The target is a bacterial transcriptional regulator, or possibly one domain of it, and the site is a largely helical patch with adjoining loops. The binder is a 113-residue nanobody, numbered sequentially along its chain rather than by an antibody scheme. Nothing here is measured: all structures and outcomes are computed.

Target sequence: MKKSRKRKIIRKVKSSSRKIYYGLNPKFEFLEELKNLILSSPPASFNRMAKRISGLGKVKLALVSGVFLNKENVADLLIVGNDIDRRRFKKFLQDLEAEIGTQLLYAIMDKEEFSYRRAMFDRFVRLMLEGPHEVLIDRIGL

Starting nanobody: QVQLQESGGGLVQAGGSLRLSCAASGNTASINNMGWYRQAPGKEREFVAAIAREGLAGYADSVKGRFTISRDNAKNTVYLQMNSLKPEDTAVYYCASNFGDYWGQGTQVTVSS

The predicted pose of the binder on its target:
């Protein structure tokens, strides 16, 4: 275990409304299993994000990765669809970046481009599909 | 480094045809796919067609049956034959390698009614 860690696992949980945190203690082996149990549910923010994205146009696929999963990938957001309203997308992206506090790497492509690139094993599409990701919208049957 | 040079754009009447060319130079061995995108004024760039080195091609639905992409590997050149042109096809057409690793300067296609 590295002694330079700055965060502590919460050792004391108060039942009151007051928030007292001491951080997580990484020495507890069962903590990884408990953390996985607590975090296994889809976040409510992903459901809300999917609703916002479906309003941008004829969206067929929406994936998140990177920043949203705290994992490396070639992009944070992939949207596949036709007739995507770019003014609405720009507004959505600006609002989302402000909410999370960082710029996002993203790609938008229509269904025909996505289908061709997938069939050709294009590196970008392959890494987004084979790497860590969460599917927010799937109307093409991955 | 890859350089892409488009040619063949111009003004044409609706129902007419044009043939675009895109010549690649530089490290052409790194190019697995070449293709065309287009951007009309006030609109976003959109996919038109792409072709792999081995000849497998794909098309946007809006151009299927009217446009044909082909390539001459010996010349490192890709062609877009555009038939039955419509005013909606008016755009700057860009050649791209590997779905956007490198881009040409663009060539204007204008289809008058």
């Amino acid at each position: 275990m590295k002694k330079s860690r700055k965060r502590k696992i919460i050792r004391k949980v108060k039942s009151s409304s007051r928030k007292i945190y001491y951080g997580l203690n990484p020495k507890f082996e069962f903590l990884e299993e408990l953390k996985n149990l607590i975090l296994s549910s889809p976040p409510a923010s992903f459901n809300r994000m999917a609703k916002r994205i479906s309003g941008l146009g004829k969206v067929k696929l929406a994936l998140v990765s990177g920043v949203f999963l705290n994992k490396e990938n070639v992009a944070d957001l992939l949207i596949v669809g036709n007739d995507i309203d770019r003014r609405r997308f720009k507004k959505f992206l600006q609002d989302l970046e402000a909410e999370i506090g960082t710029q996002l790497l993203y790609a938008i492509m229509d269904k025909e481009e996505f289908s061709y690139r997938r069939a050709m094993f294009d590196r970008f599409v392959r890494l987004m599909l084979e790497g860590p990701h969460e599917v927010l919208i799937d109307r093409i049957g991955l | 480094q890859v350089q892409l040079q488009e040619s063949g754009g111009g003004l044409v009447q609706a129902g007419g045809s044009l043939r675009l060319s895109c010549a690649a130079s530089g490290n052409t061995a790194s190019i697995n796919n070449m293709g065309w995108y287009r951007q009309a004024p006030g609109k976003e760039r959109e996919f038109v067609a792409a072709i792999a080195r081995e000849g497998l091609a794909g098309y946007a639905d809006s151009v299927k049956g009217r446009f044909t992409i082909s390539r001459d590997n010996a010349k490192n050149t890709v062609y877009l034959q555009m038939n039955s042109l419509k005013p909606e096809d008016t755009a700057v057409y860009y050649c791209a390698s590997n779905f956007g690793d490198y881009w040409g300067q663009g060539t204007q296609v204008t289809v008058s009614s």

The target's helices present R86, E112, E113, Y116, R117 and M120, and its loops add I84, D85, D110 and D122. At the start, nanobody residues N33 in CDR1, A50, A52 and L56 in CDR2, and F99 in CDR3 gather around target Y116. From the framework, Y37 hydrogen-bonds to target E113, F47 lies against E112 and E113, and E44 forms a salt bridge with R86. All mutations are in the nanobody, each made on the running best.

Round 1 combines L56W and Y59R in CDR2, and against the starting design this variant loses heavily on predicted affinity. L56 had rested against target M120, with a backbone hydrogen bond to Y116, while Y59 grazed E112. The variant cannot be placed reliably, and neither mutation can be blamed alone.

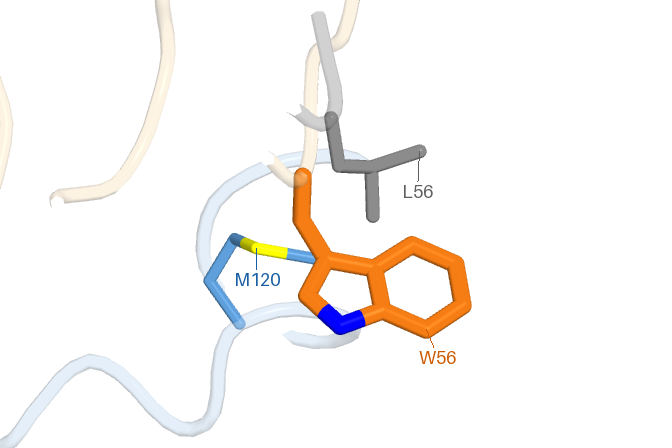
L56W near target M120, with the old side chain gray, the new one orange and the target blue. Here and below, any dashes link polar atoms that lie close in one sampled model; a bond that most other predictions lack is treated as absent in the text.

Round 2 brings L56I and A57P, giving a variant predicted to be a stronger binder than the running best. I56 keeps leucine's contacts with target Y116 and M120, and P57 only brushes Y116, as alanine did. With the contacts unchanged, one inference is that a β-branched residue and a proline restrain CDR2 in a useful shape. Both are carried forward.

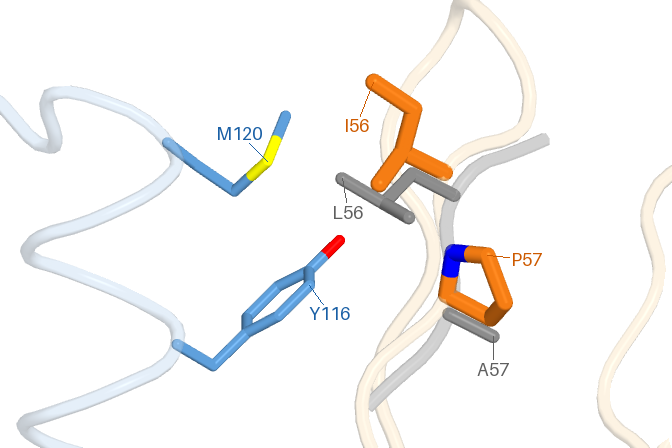
L56I and A57P with target Y116 and M120.

In round 3, the reversion I56L makes for a worse binder in the prediction. Both isomers touch target M120 and keep the backbone bond to Y116. Because P57 stays, this isolates a contribution from isoleucine, probably through its shape, since size and hydrophobicity hardly change.

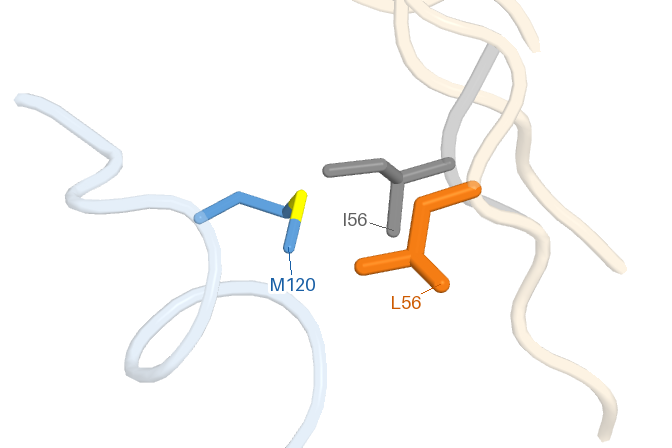
I56L beside target M120.

Following N33G in round 4, the modelled complex is far less stable. This CDR1 asparagine had hydrogen-bonded to target Y116. Glycine removes the amide and loosens the backbone, and either could matter, but there is no dependable pose to inspect.

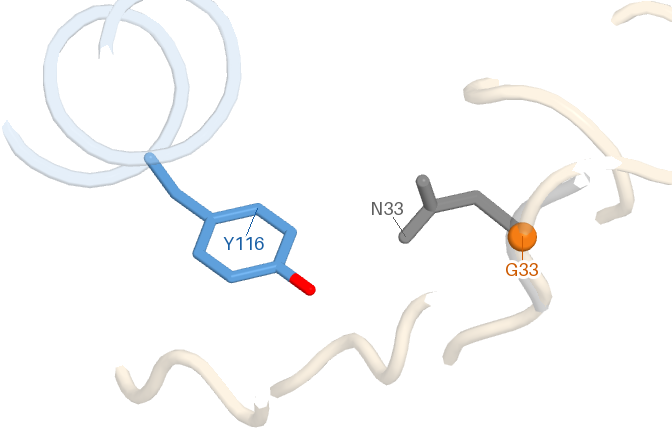
N33G and target Y116, with the variant laid onto the earlier design's pose.

Round 5's F99Y is expected to weaken the complex greatly. In CDR3, F99 had nestled against target Y116, R117 and D122. Tyrosine adds only a hydroxyl, yet no convincing placement emerges. Perhaps the tip of the ring lacks the room or the hydrogen-bonding partner that a hydroxyl needs.

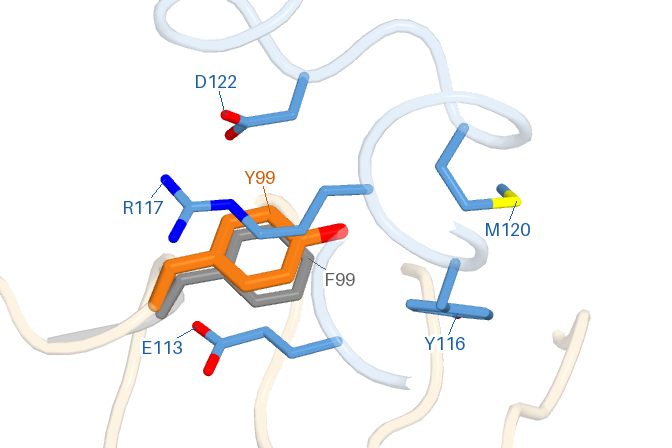
F99Y overlaid on the earlier pose, among target E113, Y116, R117, M120 and D122.

The thing to know about A50I, in round 6, is that it sharply weakens the predicted interaction. Isoleucine still touches target Y116, as alanine did, but the nanobody shifts and its N33 loses the hydrogen bond to that tyrosine. The extra bulk seems to act as a wedge where a methyl group already fits.

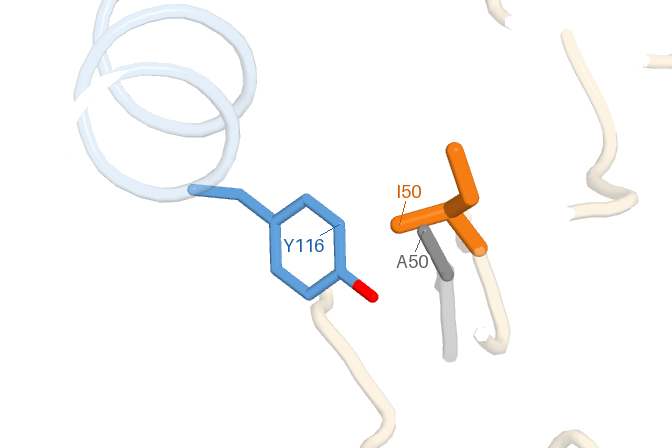
A50I beside target Y116.

Round 7 pairs N33T with A50G, and against the running best the variant loses on predicted affinity. The shorter T33 only skims target Y116, where asparagine made a hydrogen bond. In a shifted pose, binder G50 and I51 make backbone bonds to Y116, and F47 gains contact with it but gives up a backbone bond to target D110. The new contacts apparently do not repay the lost ones, though the two mutations' shares are unknown.

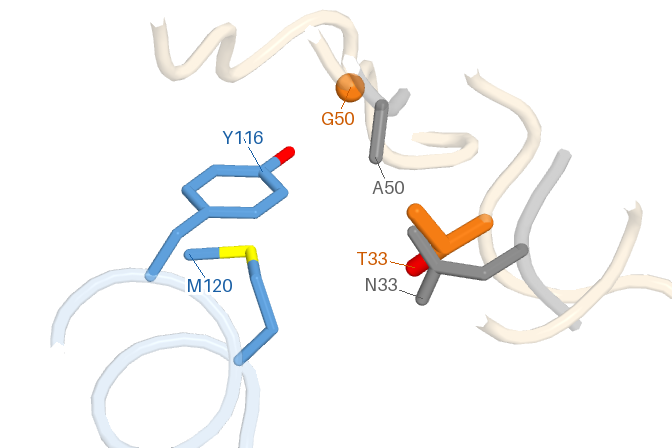
A50G and N33T with target Y116 and M120.

The G58A variant of round 8 is computed to be a much weaker binder than the running best. The added methyl in CDR2 turns a glancing contact with target Y116 into real packing, but framework F47 loses both its backbone bond to target D110 and its contact with E112. Filling this space probably keeps the neighbouring framework from seating.

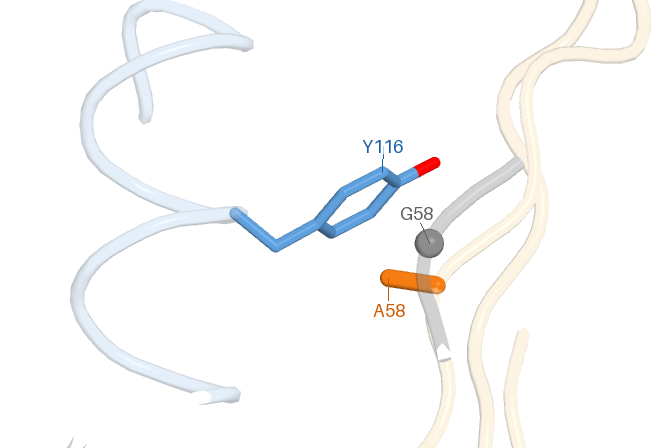
G58A next to target Y116.

In round 9, N33S with G58S makes for a far worse predicted binder. The old residues had offered target Y116 a hydrogen bond and a light touch, respectively, and the new contacts cannot be assigned with confidence. Serine may be too short at 33 and too large at 58, but the pair does not separate these effects.

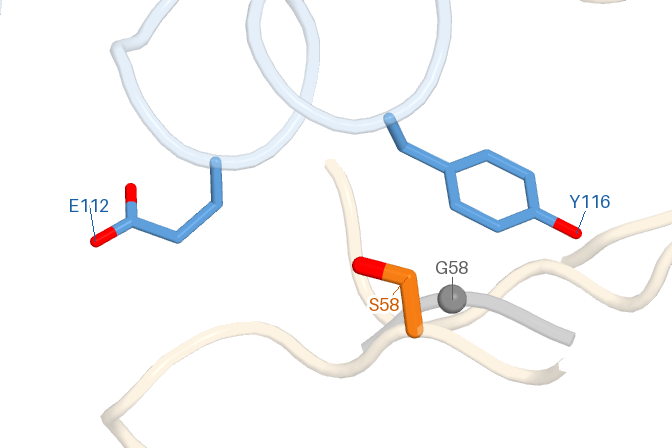
G58S with target E112 and Y116.

Following I56V in round 10, the modelled complex is about equally stable. Valine retains the packing against target M120 and the backbone bond to Y116. Set beside leucine's result, this suggests that branching near the backbone matters more than isoleucine's extra carbon. The running best keeps I56.

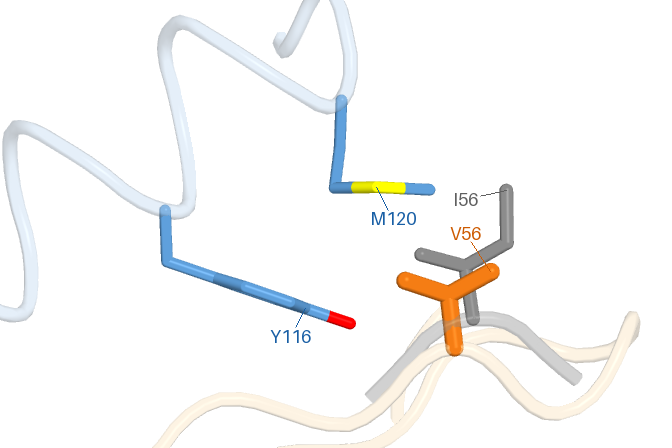
I56V with target Y116 and M120.

Round 11's I56M and F99M together are expected to weaken the complex severely. Flexible chains replace both the branched residue at target M120 and the flat ring against Y116, R117 and D122, and no trustworthy pose results. Hydrophobicity without the original shapes appears insufficient, although either mutation could be responsible.

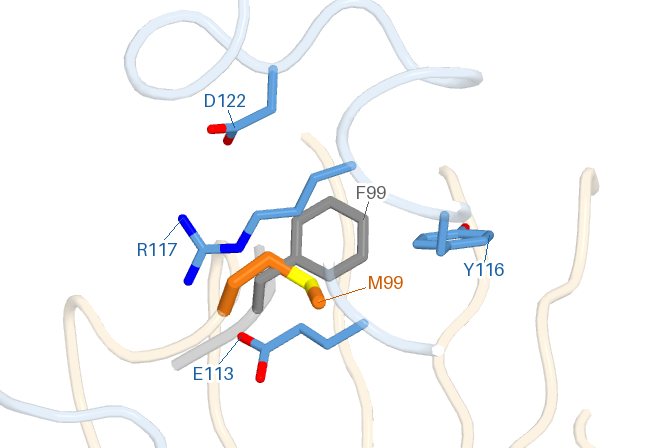
F99M among target E113, Y116, R117 and D122.

The point about G100S, in round 12, is that it weakens the predicted interaction. Neither residue at this CDR3 position contacts the target consistently, yet binder N33 loses its hydrogen bond to target Y116, and F47 its backbone bond to D110. The effect looks indirect, perhaps because glycine permits a loop conformation that serine resists.

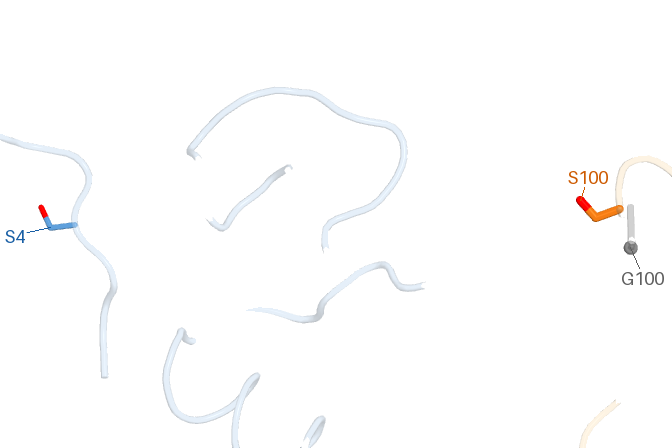
G100S, shown with target S4.

In round 13, the P57V variant loses to the running best on computed affinity. Valine, like proline, hardly reaches target Y116, but the pose moves and binder F99 picks up contact with target M120. Proline's value therefore seems to lie in how its ring constrains the CDR2 backbone.

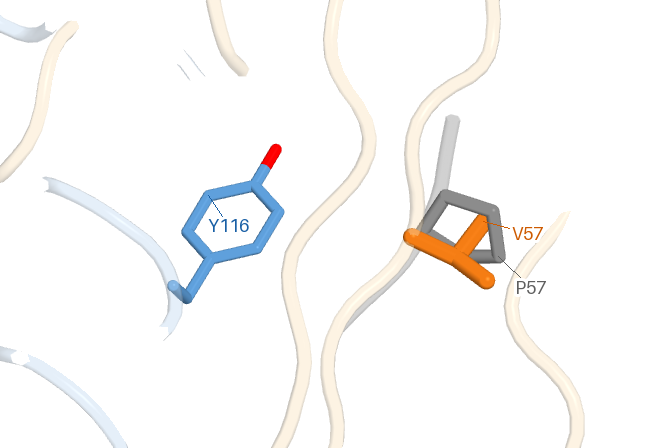
P57V near target Y116.

Round 14's A52N variant is predicted to be a stronger binder than the running best. This CDR2 position keeps its backbone bond to target Y116, and the gains appear elsewhere: binder E44 hydrogen-bonds to the backbone of target R86, and F99 now also lies against E113. Asparagine may subtly improve the seating, though its own contacts do not explain how. N52 is carried forward with I56 and P57.

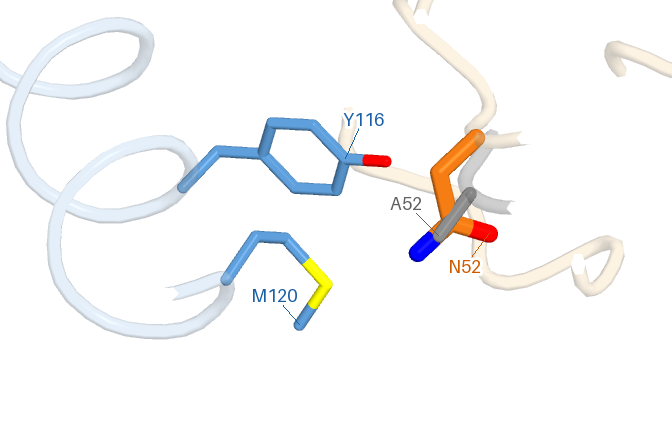
A52N with target Y116 and M120.

In round 15, P57M makes for a worse binder in the model. Despite its length, methionine still only grazes target Y116, while the pose shifts and binder F99 loses its contact with target E113. As with valine, the likely cost is the loss of proline's backbone restraint.

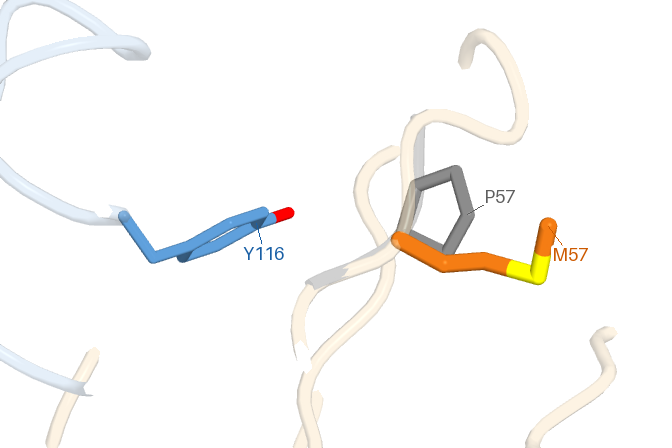
P57M near target Y116.

Following N52Y in round 16, the complex is predicted to be much less stable. The new ring packs against target Y116 and M120, and the backbone bond to Y116 now comes from binder A50 instead of position 52. Meanwhile, framework E44 loses its hydrogen bond and packing at target R86, and F47 its packing at D110. A large side chain here seems to gain local contact at the framework's expense.

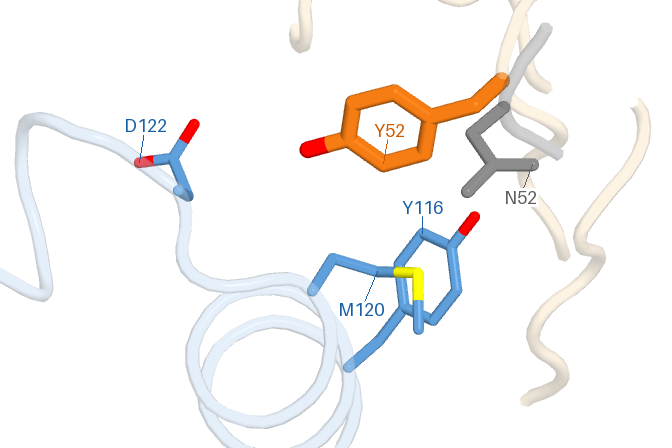
N52Y with target Y116, M120 and D122.

Round 17 combines I56V and G58S, which are expected to weaken the complex greatly. I56 had contacted target M120 and Y116, with G58 just brushing Y116, but the variant has no reliable pose. Since valine alone was neutral on an earlier background, suspicion falls on serine, in keeping with every other variant that gives position 58 a side chain.

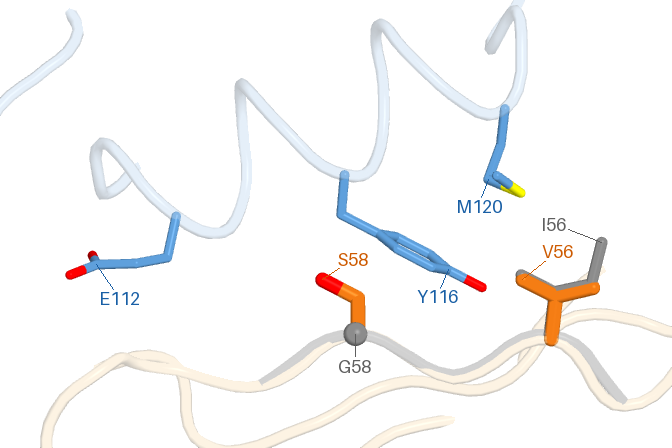
I56V and G58S laid onto the earlier pose, with target E112, Y116 and M120.

The best design overall comes from round 14 and carries A52N, L56I and A57P, all in CDR2. It is predicted to bind far better than the start, and its interface is modelled with confidence.

Final nanobody: QVQLQESGGGLVQAGGSLRLSCAASGNTASINNMGWYRQAPGKEREFVAAINREGIPGYADSVKGRFTISRDNAKNTVYLQMNSLKPEDTAVYYCASNFGDYWGQGTQVTVSS

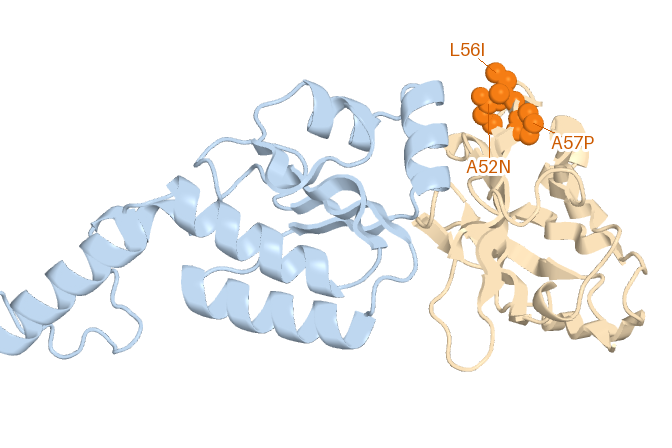
The whole final complex, with the target pale blue, the nanobody pale orange and the side chains that differ from the start as orange spheres.

For this target, the predictions favor a binder that surrounds Y116 closely while keeping its framework seated. Binder Y37 hydrogen-bonds to target E113, F47 spans D110, E112 and E113, and E44 engages R86. These positions were never varied, so their ideal side chains remain open, as does the cost of having binder E44 and D61 near the like charges of target D85 and E112.

In the binder's loops, the favored pattern is a small alanine at 50, asparagine at 52, β-branched isoleucine or valine at 56 against target M120, proline at 57, phenylalanine at 99, and glycine at 58 and 100. N33 is also worth keeping, since every variant replacing it fares worse, although its hydrogen bond is not among the final design's main contacts. The predictions argue against extra bulk at 50 or 58, tyrosine at 52 or 99, and replacing the proline. In particular, more packing on target Y116 is a poor trade when it loosens the framework's contacts with R86, D110 or E112.